# Nanobody mutations at the surface of KdsC

A phenylalanine in a loop near the C terminus marked this site on KdsC, the 3-deoxy-D-manno-octulosonate 8-phosphate phosphatase of Pseudopedobacter sp. The binder was a 113-residue nanobody, and each step mutated the current lead, meaning the best design up to that point. Nothing was measured, and all structures and outcomes were computational predictions.

Target sequence: MLDKLKDITTFIFDVDGVLTNGNILITETGEQLRQYSIKDGYAIQLALNKGYTVAIITGAKAQSVTIRLKGLGIQHIYQGASYKMPLFHDFLEKTEIKPEQIVYVGDDLPDQEIMEQVAISVCPADGAQEIKDCCSYISAFKGGEGVVRDIIEKVLKVQGNWFAEKPDADDGSIK

Starting nanobody: QVQLVESGGGLVQPGRSLRLSCAASGYRGNIVYMAWYRQAPGKQRELVASIFSNGNTNYADSVKGRFTISRDNGKNTVYLQMNSLKPEDTAVYYCNVSYKRYWGQGTQVTVSS

The predicted pose of the binder on its target:
């Protein structure tokens, strides 16, 4: 795994069960609320500021998901996926990024086919057993509780990029 | 402060070659993404070529086989070897570091009889 970490330029994340713990709070007015990790958000912003590509491929469909992800600076957002592979291929085609450059973090069966093609596949500690059985790395952290920061930190440390930016990094954005 | 300094532009005849270079200073860490973009008068800025830290490259269709991007990680420098230049290659060429984040001032390339 160490040698593969040196070739990573790109992170692809699912939302529910990865950026979140997989729970949705539904209000009496029908709003669907998700809880995100600020520590994951900081790691994502740092990776983007260091020139890494970050993309999202999710079955979730919500404006609040878009607001969070764009607020972090993510430019490649695929929502509403009933089948993720065509969106993954569209991402590869538009960016010309290759699977050998990619970390994918996924937690459940819809992620399996993509995870079998990327250089490094990561499952959260609470991910589905089928995903744990096929992934490259099982994180000690649960979805929405540090799995995203865990792998970003590992890649950036190996590549010498895990450190805060000077003045331009303090732009007042939500972490 | 990250500064990008481009060089190597100029006026050349069709069929000739130029080599652009761009040195990045003040960048901490290892640069993951370096690229050349160009903008012709009246057109939007477009990607010409890019190179990732792992060595992977990407080229616009209009320059494949004629242009070669390379990098020297020890100098934080990216190069664009432009062979078999055509009048349609005339543009201001911009160095980019860290995908859309840091930009050079641009260097003019003019291909004309």

Residues were numbered sequentially along each chain, without an antibody numbering scheme.

## Step 1: Y33V and F52D

Binder Tyr33 in CDR1 grazed target Gly51, while Phe52 in CDR2 rested against target Thr9 and Ile97. Changing them to valine and aspartate gave a far poorer predicted binder, with no reliable placement on the target. A charge beside Ile97 may have been costly, but neither mutation was tested alone.

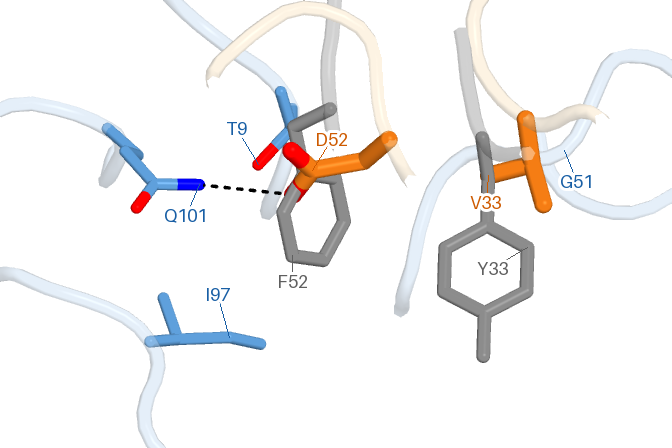
F52D and Y33V near target Thr9, Gly51 and Ile97, with old side chains gray, new ones orange and target residues blue. Throughout, dashed lines are the polar contacts of just the one model drawn; the text goes by what most predictions agree on, which may be fewer bonds.

## Step 2: G29I and N56F

Gly29 in CDR1 lightly touched target Gly160, Asn161 and Phe163, and Asn56 in CDR2 hydrogen-bonded to target Glu100 and Gln101. Predicted affinity was much lower with isoleucine and phenylalanine, and the complex became uncertain. Lost hydrogen bonds at 56 or crowding at 29 could have been responsible.

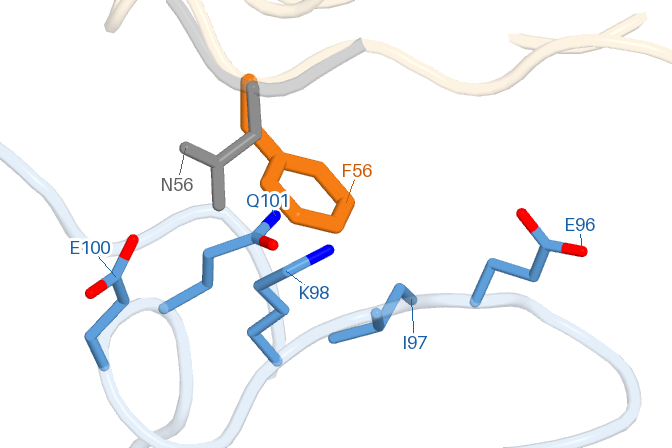
N56F laid onto the earlier pose, near target Glu100 and Gln101.

## Step 3: R28M and R101T

Binder Arg28 lay against target Phe163, and Arg101 in CDR3 against target Asn49. Substituting methionine and threonine was predicted to be very harmful. No dependable pose emerged. Arginine's flat, charged tip pairs well with aromatic rings, so its loss beside Phe163 was one possible cause.

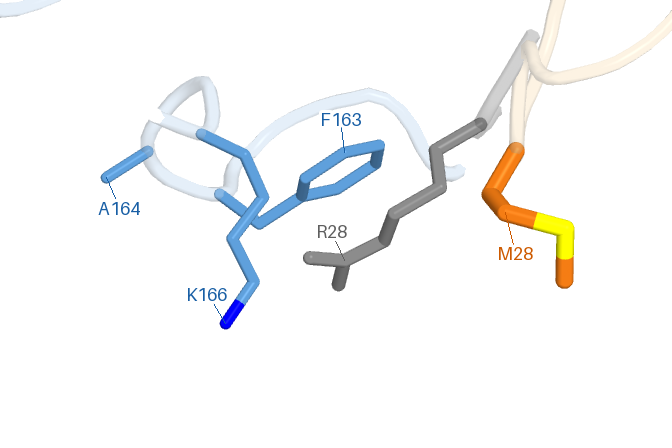
R28M laid onto the earlier pose, near target Phe163, Ala164 and Lys166.

## Step 4: F52Y and R101W

Binder Phe52, next to target Thr9 and Ile97, gained a hydroxyl, and binder Arg101, next to target Asn49, became tryptophan. The variant was a much poorer predicted binder and could not be placed reliably. Either larger side chain may have fitted badly.

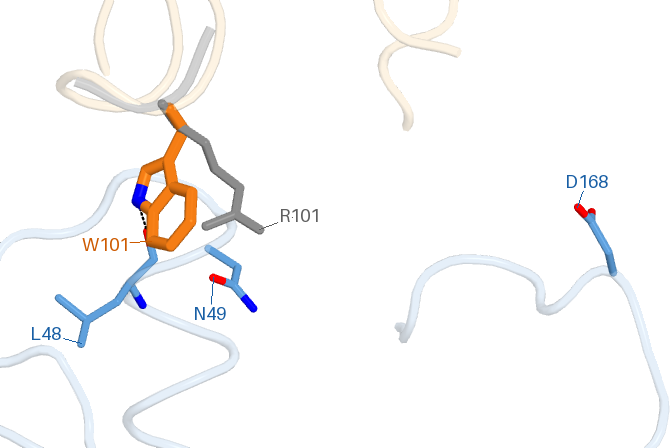
R101W near target Leu48, Asn49 and Asp168.

## Step 5: F52H and S98T

Histidine replaced binder Phe52 against target Thr9 and Ile97. Threonine replaced Ser98 in CDR3, which had skimmed target Asn49, Lys50 and Gly51. The pair was predicted to be harmless but brought no gain, so it was not kept. His52 retained the Thr9 contact and Thr98 met Lys50, perhaps offsetting the loss of Ile97.

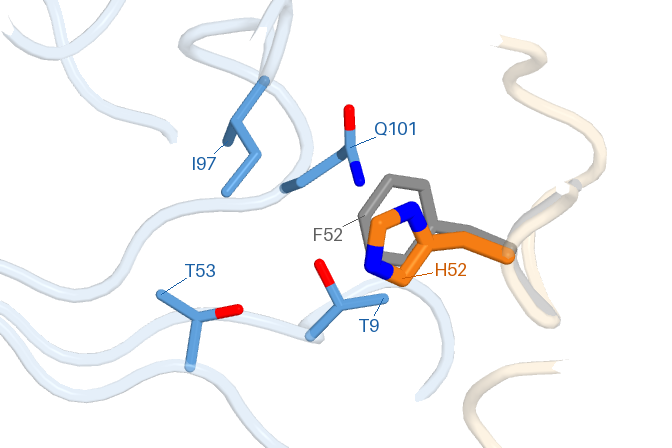
F52H near target Thr9, Ile97 and Gln101.

## Step 6: R28T and G29F

Threonine took the place of binder Arg28 against target Phe163, and phenylalanine that of binder Gly29 at the edge of the same target loop. Predicted affinity fell sharply, leaving no trustworthy pose. Shortening one residue and enlarging its neighbour may have spoiled the fit of CDR1.

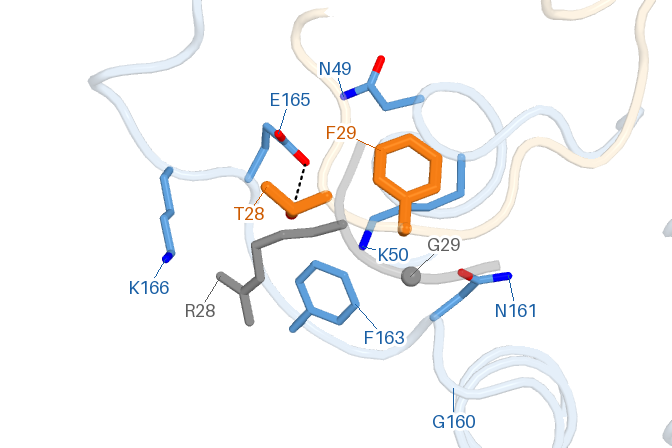
G29F and R28T near target Gly160, Asn161 and Phe163.

## Step 7: R28G

This mutation removed only the binder arginine side chain that met target Phe163. That was enough to make a far poorer predicted binder, without a well-defined complex. The arginine probably helped anchor CDR1, although glycine could also have loosened the loop.

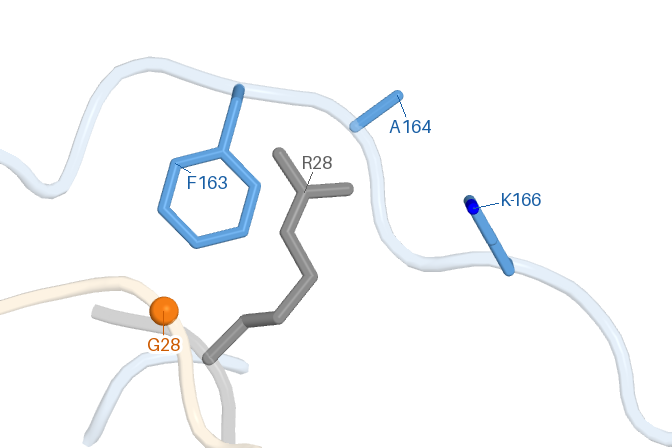
R28G near target Phe163, Ala164 and Lys166.

## Step 8: G29P

Binder Gly29, in faint contact with target Gly160, Asn161 and Phe163, became proline. The mutation was predicted to be strongly harmful, and the pose was uncertain. Together with the isoleucine and phenylalanine variants, this suggested a need for glycine's small size or backbone freedom.

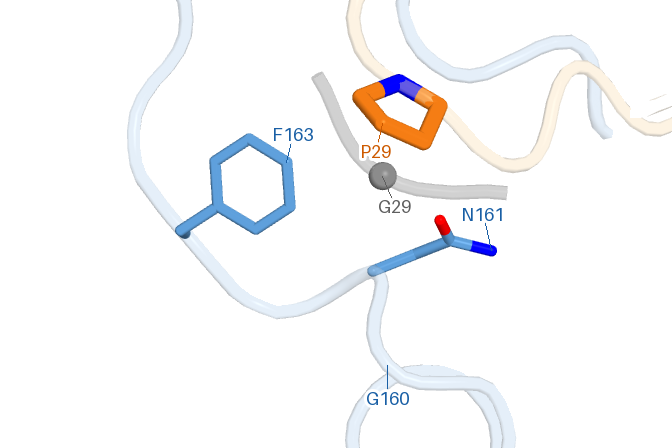
G29P near target Gly160, Asn161 and Phe163.

## Step 9: N54L

Asn54 in CDR2 sat against target Asp7 and Gln101. With leucine there, predicted affinity was far lower and no clear binding mode remained. Leucine is similar in size but has no side-chain hydrogen bonds to offer, which likely suited these polar neighbours poorly.

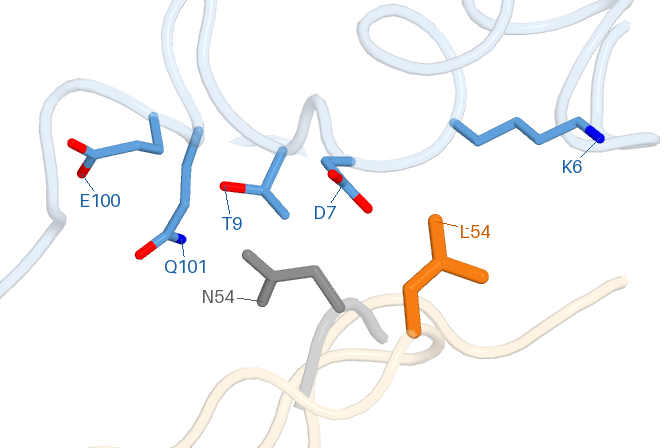
N54L near target Asp7, Glu100 and Gln101.

## Step 10: S53G

Ser53 in CDR2 brushed target Thr9. The glycine variant was a much poorer predicted binder. Binder Phe52 reached target Gln101, and the backbone of binder Thr57 bonded to target Lys98, but binder Val32, Phe52 and Asn54 lost target Gly51, Ile97 and Gln101, respectively. Serine may therefore have supported the loop's shape.

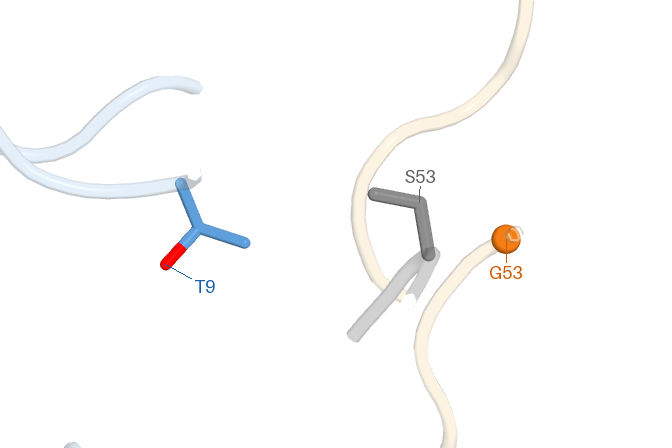
S53G near target Thr9.

## Step 11: V32A

Val32 in CDR1 nestled among target Thr9, Gly51 and Tyr52. Trimming it to alanine was predicted to be very harmful. The nanobody had no reliable pose, possibly because a lone methyl group left that space underfilled.

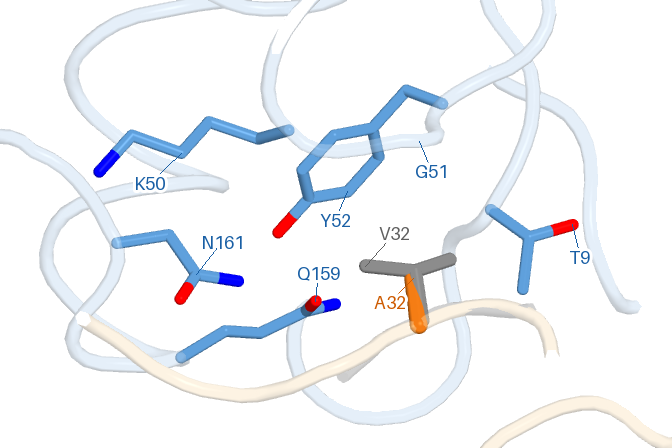
V32A laid onto the earlier pose, near target Thr9, Gly51 and Tyr52.

## Step 12: V32L

The same binder valine, against target Thr9, Gly51 and Tyr52, was enlarged to leucine. Predicted affinity was much lower and the placement doubtful. With both smaller and larger side chains disfavored, valine's compact, branched shape seemed to matter.

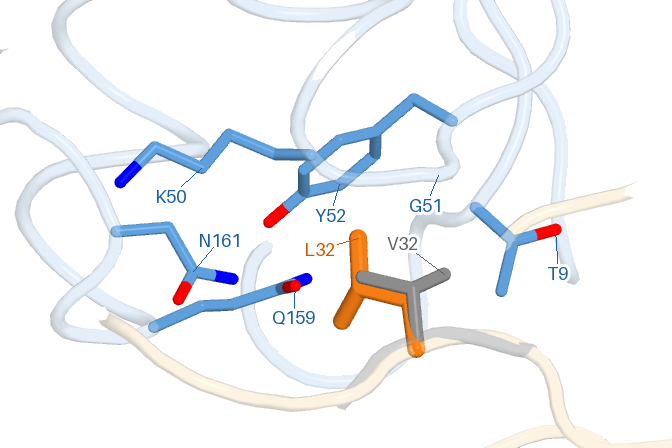
V32L laid onto the earlier pose, near target Thr9, Gly51 and Tyr52.

## Step 13: N54S and Y99Q

Binder Asn54, against target Asp7 and Gln101, became serine. Tyr99 in CDR3, which hardly reached target Gln75, became glutamine. This was a far better predicted binder, and it replaced the starting design as the current lead.

In a shifted pose, Ser54 hydrogen-bonded to target Asp7. Gln99 lay against target Ile97 and bonded to target Gln101 and the Glu96 backbone. Binder Arg28, Val32 and Phe52 gained target Lys166, Gln159 and Asp7, respectively, while Val32 left target Gly51 and Tyr52, and Phe52 left Ile97. Better pairing of polar groups probably helped, though neither mutation could be credited separately.

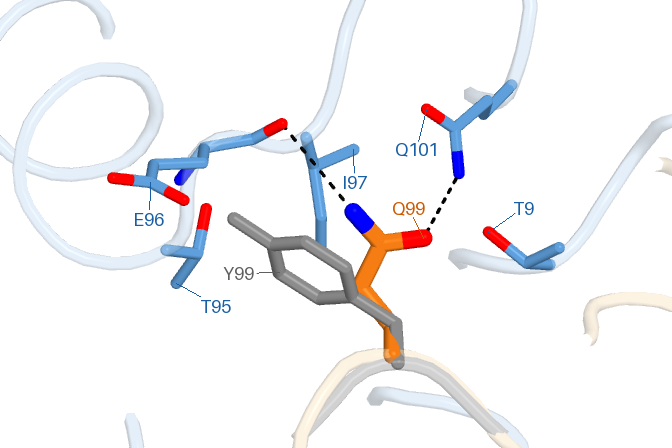
Y99Q near target Glu96, Ile97 and Gln101, with the old binder laid onto the new pose.

## Step 14: V32H and R101D

In the current lead, Val32 touched target Asp7, Thr9 and Gln159, and binder Arg101 met target Gly51 and bonded to the Leu48 backbone. Histidine and aspartate together lowered predicted affinity greatly.

His32 contacted target Thr9 and Tyr52 and bonded to the Gly51 backbone. Asp101 found no lasting partner, and binder Lys100 lost its salt bridge to target Glu96. Aspartate lacks arginine's reach and hydrogen-bond donors, which may explain part of the loss.

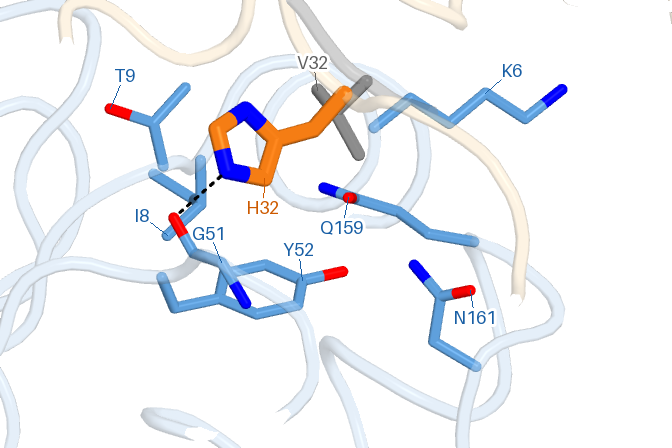
V32H near target Thr9, Gly51 and Tyr52.

## Step 15: G29N and Y33A

Binder Gly29 grazed target Asn161 and Phe163, as binder Tyr33 did target Thr9. Asparagine and alanine were predicted to be highly harmful as a pair. Asn29 bonded to the backbone of target Lys50, and Ala33 still grazed Thr9. The pose moved, costing binder Tyr27 its own bond to Lys50 and binder Arg28 its contacts with target Phe163 and Lys166. The new bond apparently did not repay those losses.

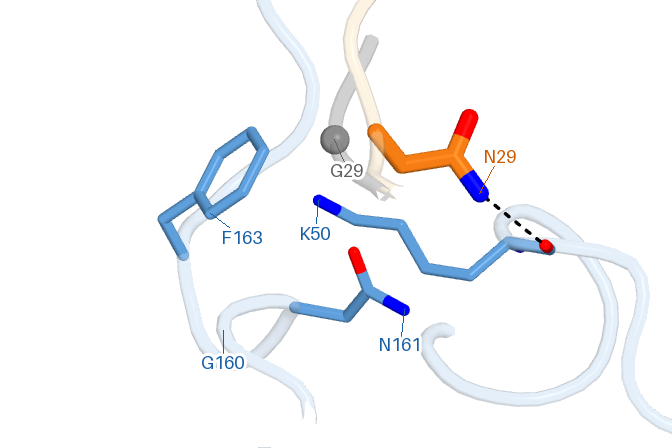
G29N near target Lys50, Asn161 and Phe163.

## Step 16: R28F and S54Y

Binder Arg28 bonded to the backbone of target Ala164 and lay against Phe163 and the like-charged Lys166. Binder Ser54 bonded to target Asp7. Making both aromatic produced a far poorer predicted binder.

The pose shifted, with Phe28 keeping only Phe163 and Tyr54 resting on target Asp7, Glu100 and Gln101. The lost hydrogen bonds may have outweighed any relief of charge repulsion.

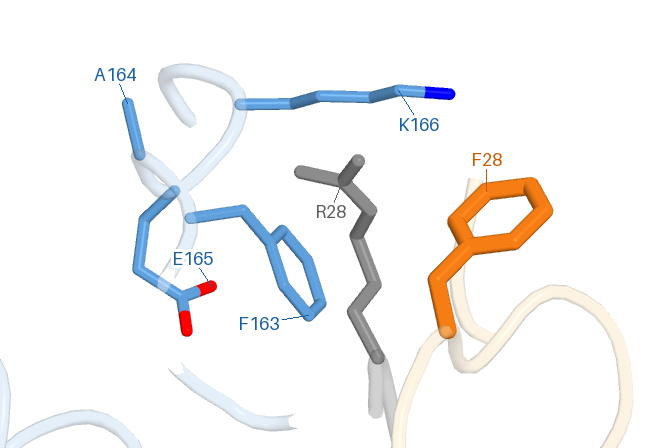
R28F near target Phe163, Ala164 and Lys166.

## Step 17: F52L

Binder Phe52 now contacted target Asp7, Thr9 and Gln101. Leucine was predicted to be helpful, and this variant became the current lead. Leu52 sat against target Asp7, Glu100 and Gln101. The backbones of binder Ser53 and Ser54 gained hydrogen bonds to Asp7, while binder Asn56 lost its own. The smaller side chain perhaps let CDR2 settle around that aspartate.

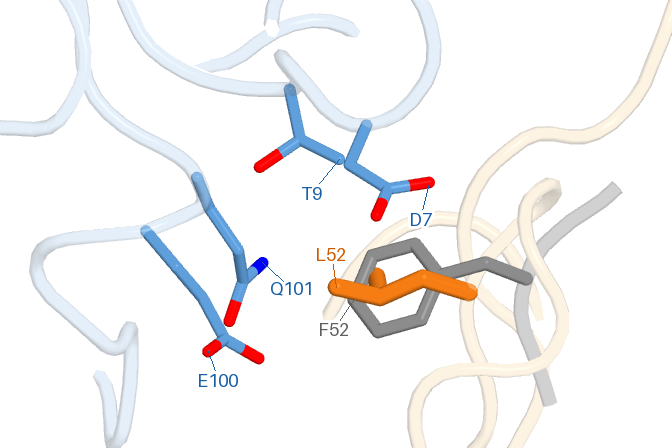
F52L near target Asp7, Thr9, Glu100 and Gln101.

## The resulting design: F52L, N54S and Y99Q

The best design overall carried these three mutations. It was a far better predicted binder than the start, with a confidently modelled interface.

Final sequence: QVQLVESGGGLVQPGRSLRLSCAASGYRGNIVYMAWYRQAPGKQRELVASILSSGNTNYADSVKGRFTISRDNGKNTVYLQMNSLKPEDTAVYYCNVSQKRYWGQGTQVTVSS

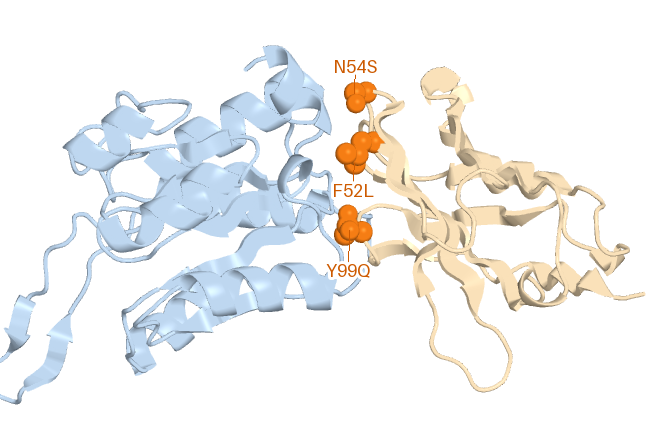
The whole final complex, with the target pale blue, the binder pale orange and side chains that differ from the start as orange spheres.

## What the predictions favored

In CDR1, the predictions favored Arg28 against target Phe163 and Lys166, with a salt bridge to Glu165, along with glycine at 29 and valine at 32. Binder Tyr27 and Asn30 supplied hydrogen bonds to the target backbone.

In CDR2, they favored a moderately sized leucine at 52 and small polar serines at 53 and 54 around target Asp7, with binder Asn56 bonding to target Glu100.

In CDR3, long polar side chains carried the interface. Gln99 bonded to target Gln101 and nearby backbone, Lys100 paired with target Glu96, and Arg101 reached the backbone of target Leu48. Framework Tyr37 also bonded to Glu96.

The clearest changes to avoid, each predicted to be harmful alone, were glycine at binder position 28 or 53, proline at 29, alanine or leucine at 32, and leucine at 54. Aspartate at 52 and replacements of binder Tyr33, Asn56 or Arg101 were also suspect, but were tested only alongside other mutations.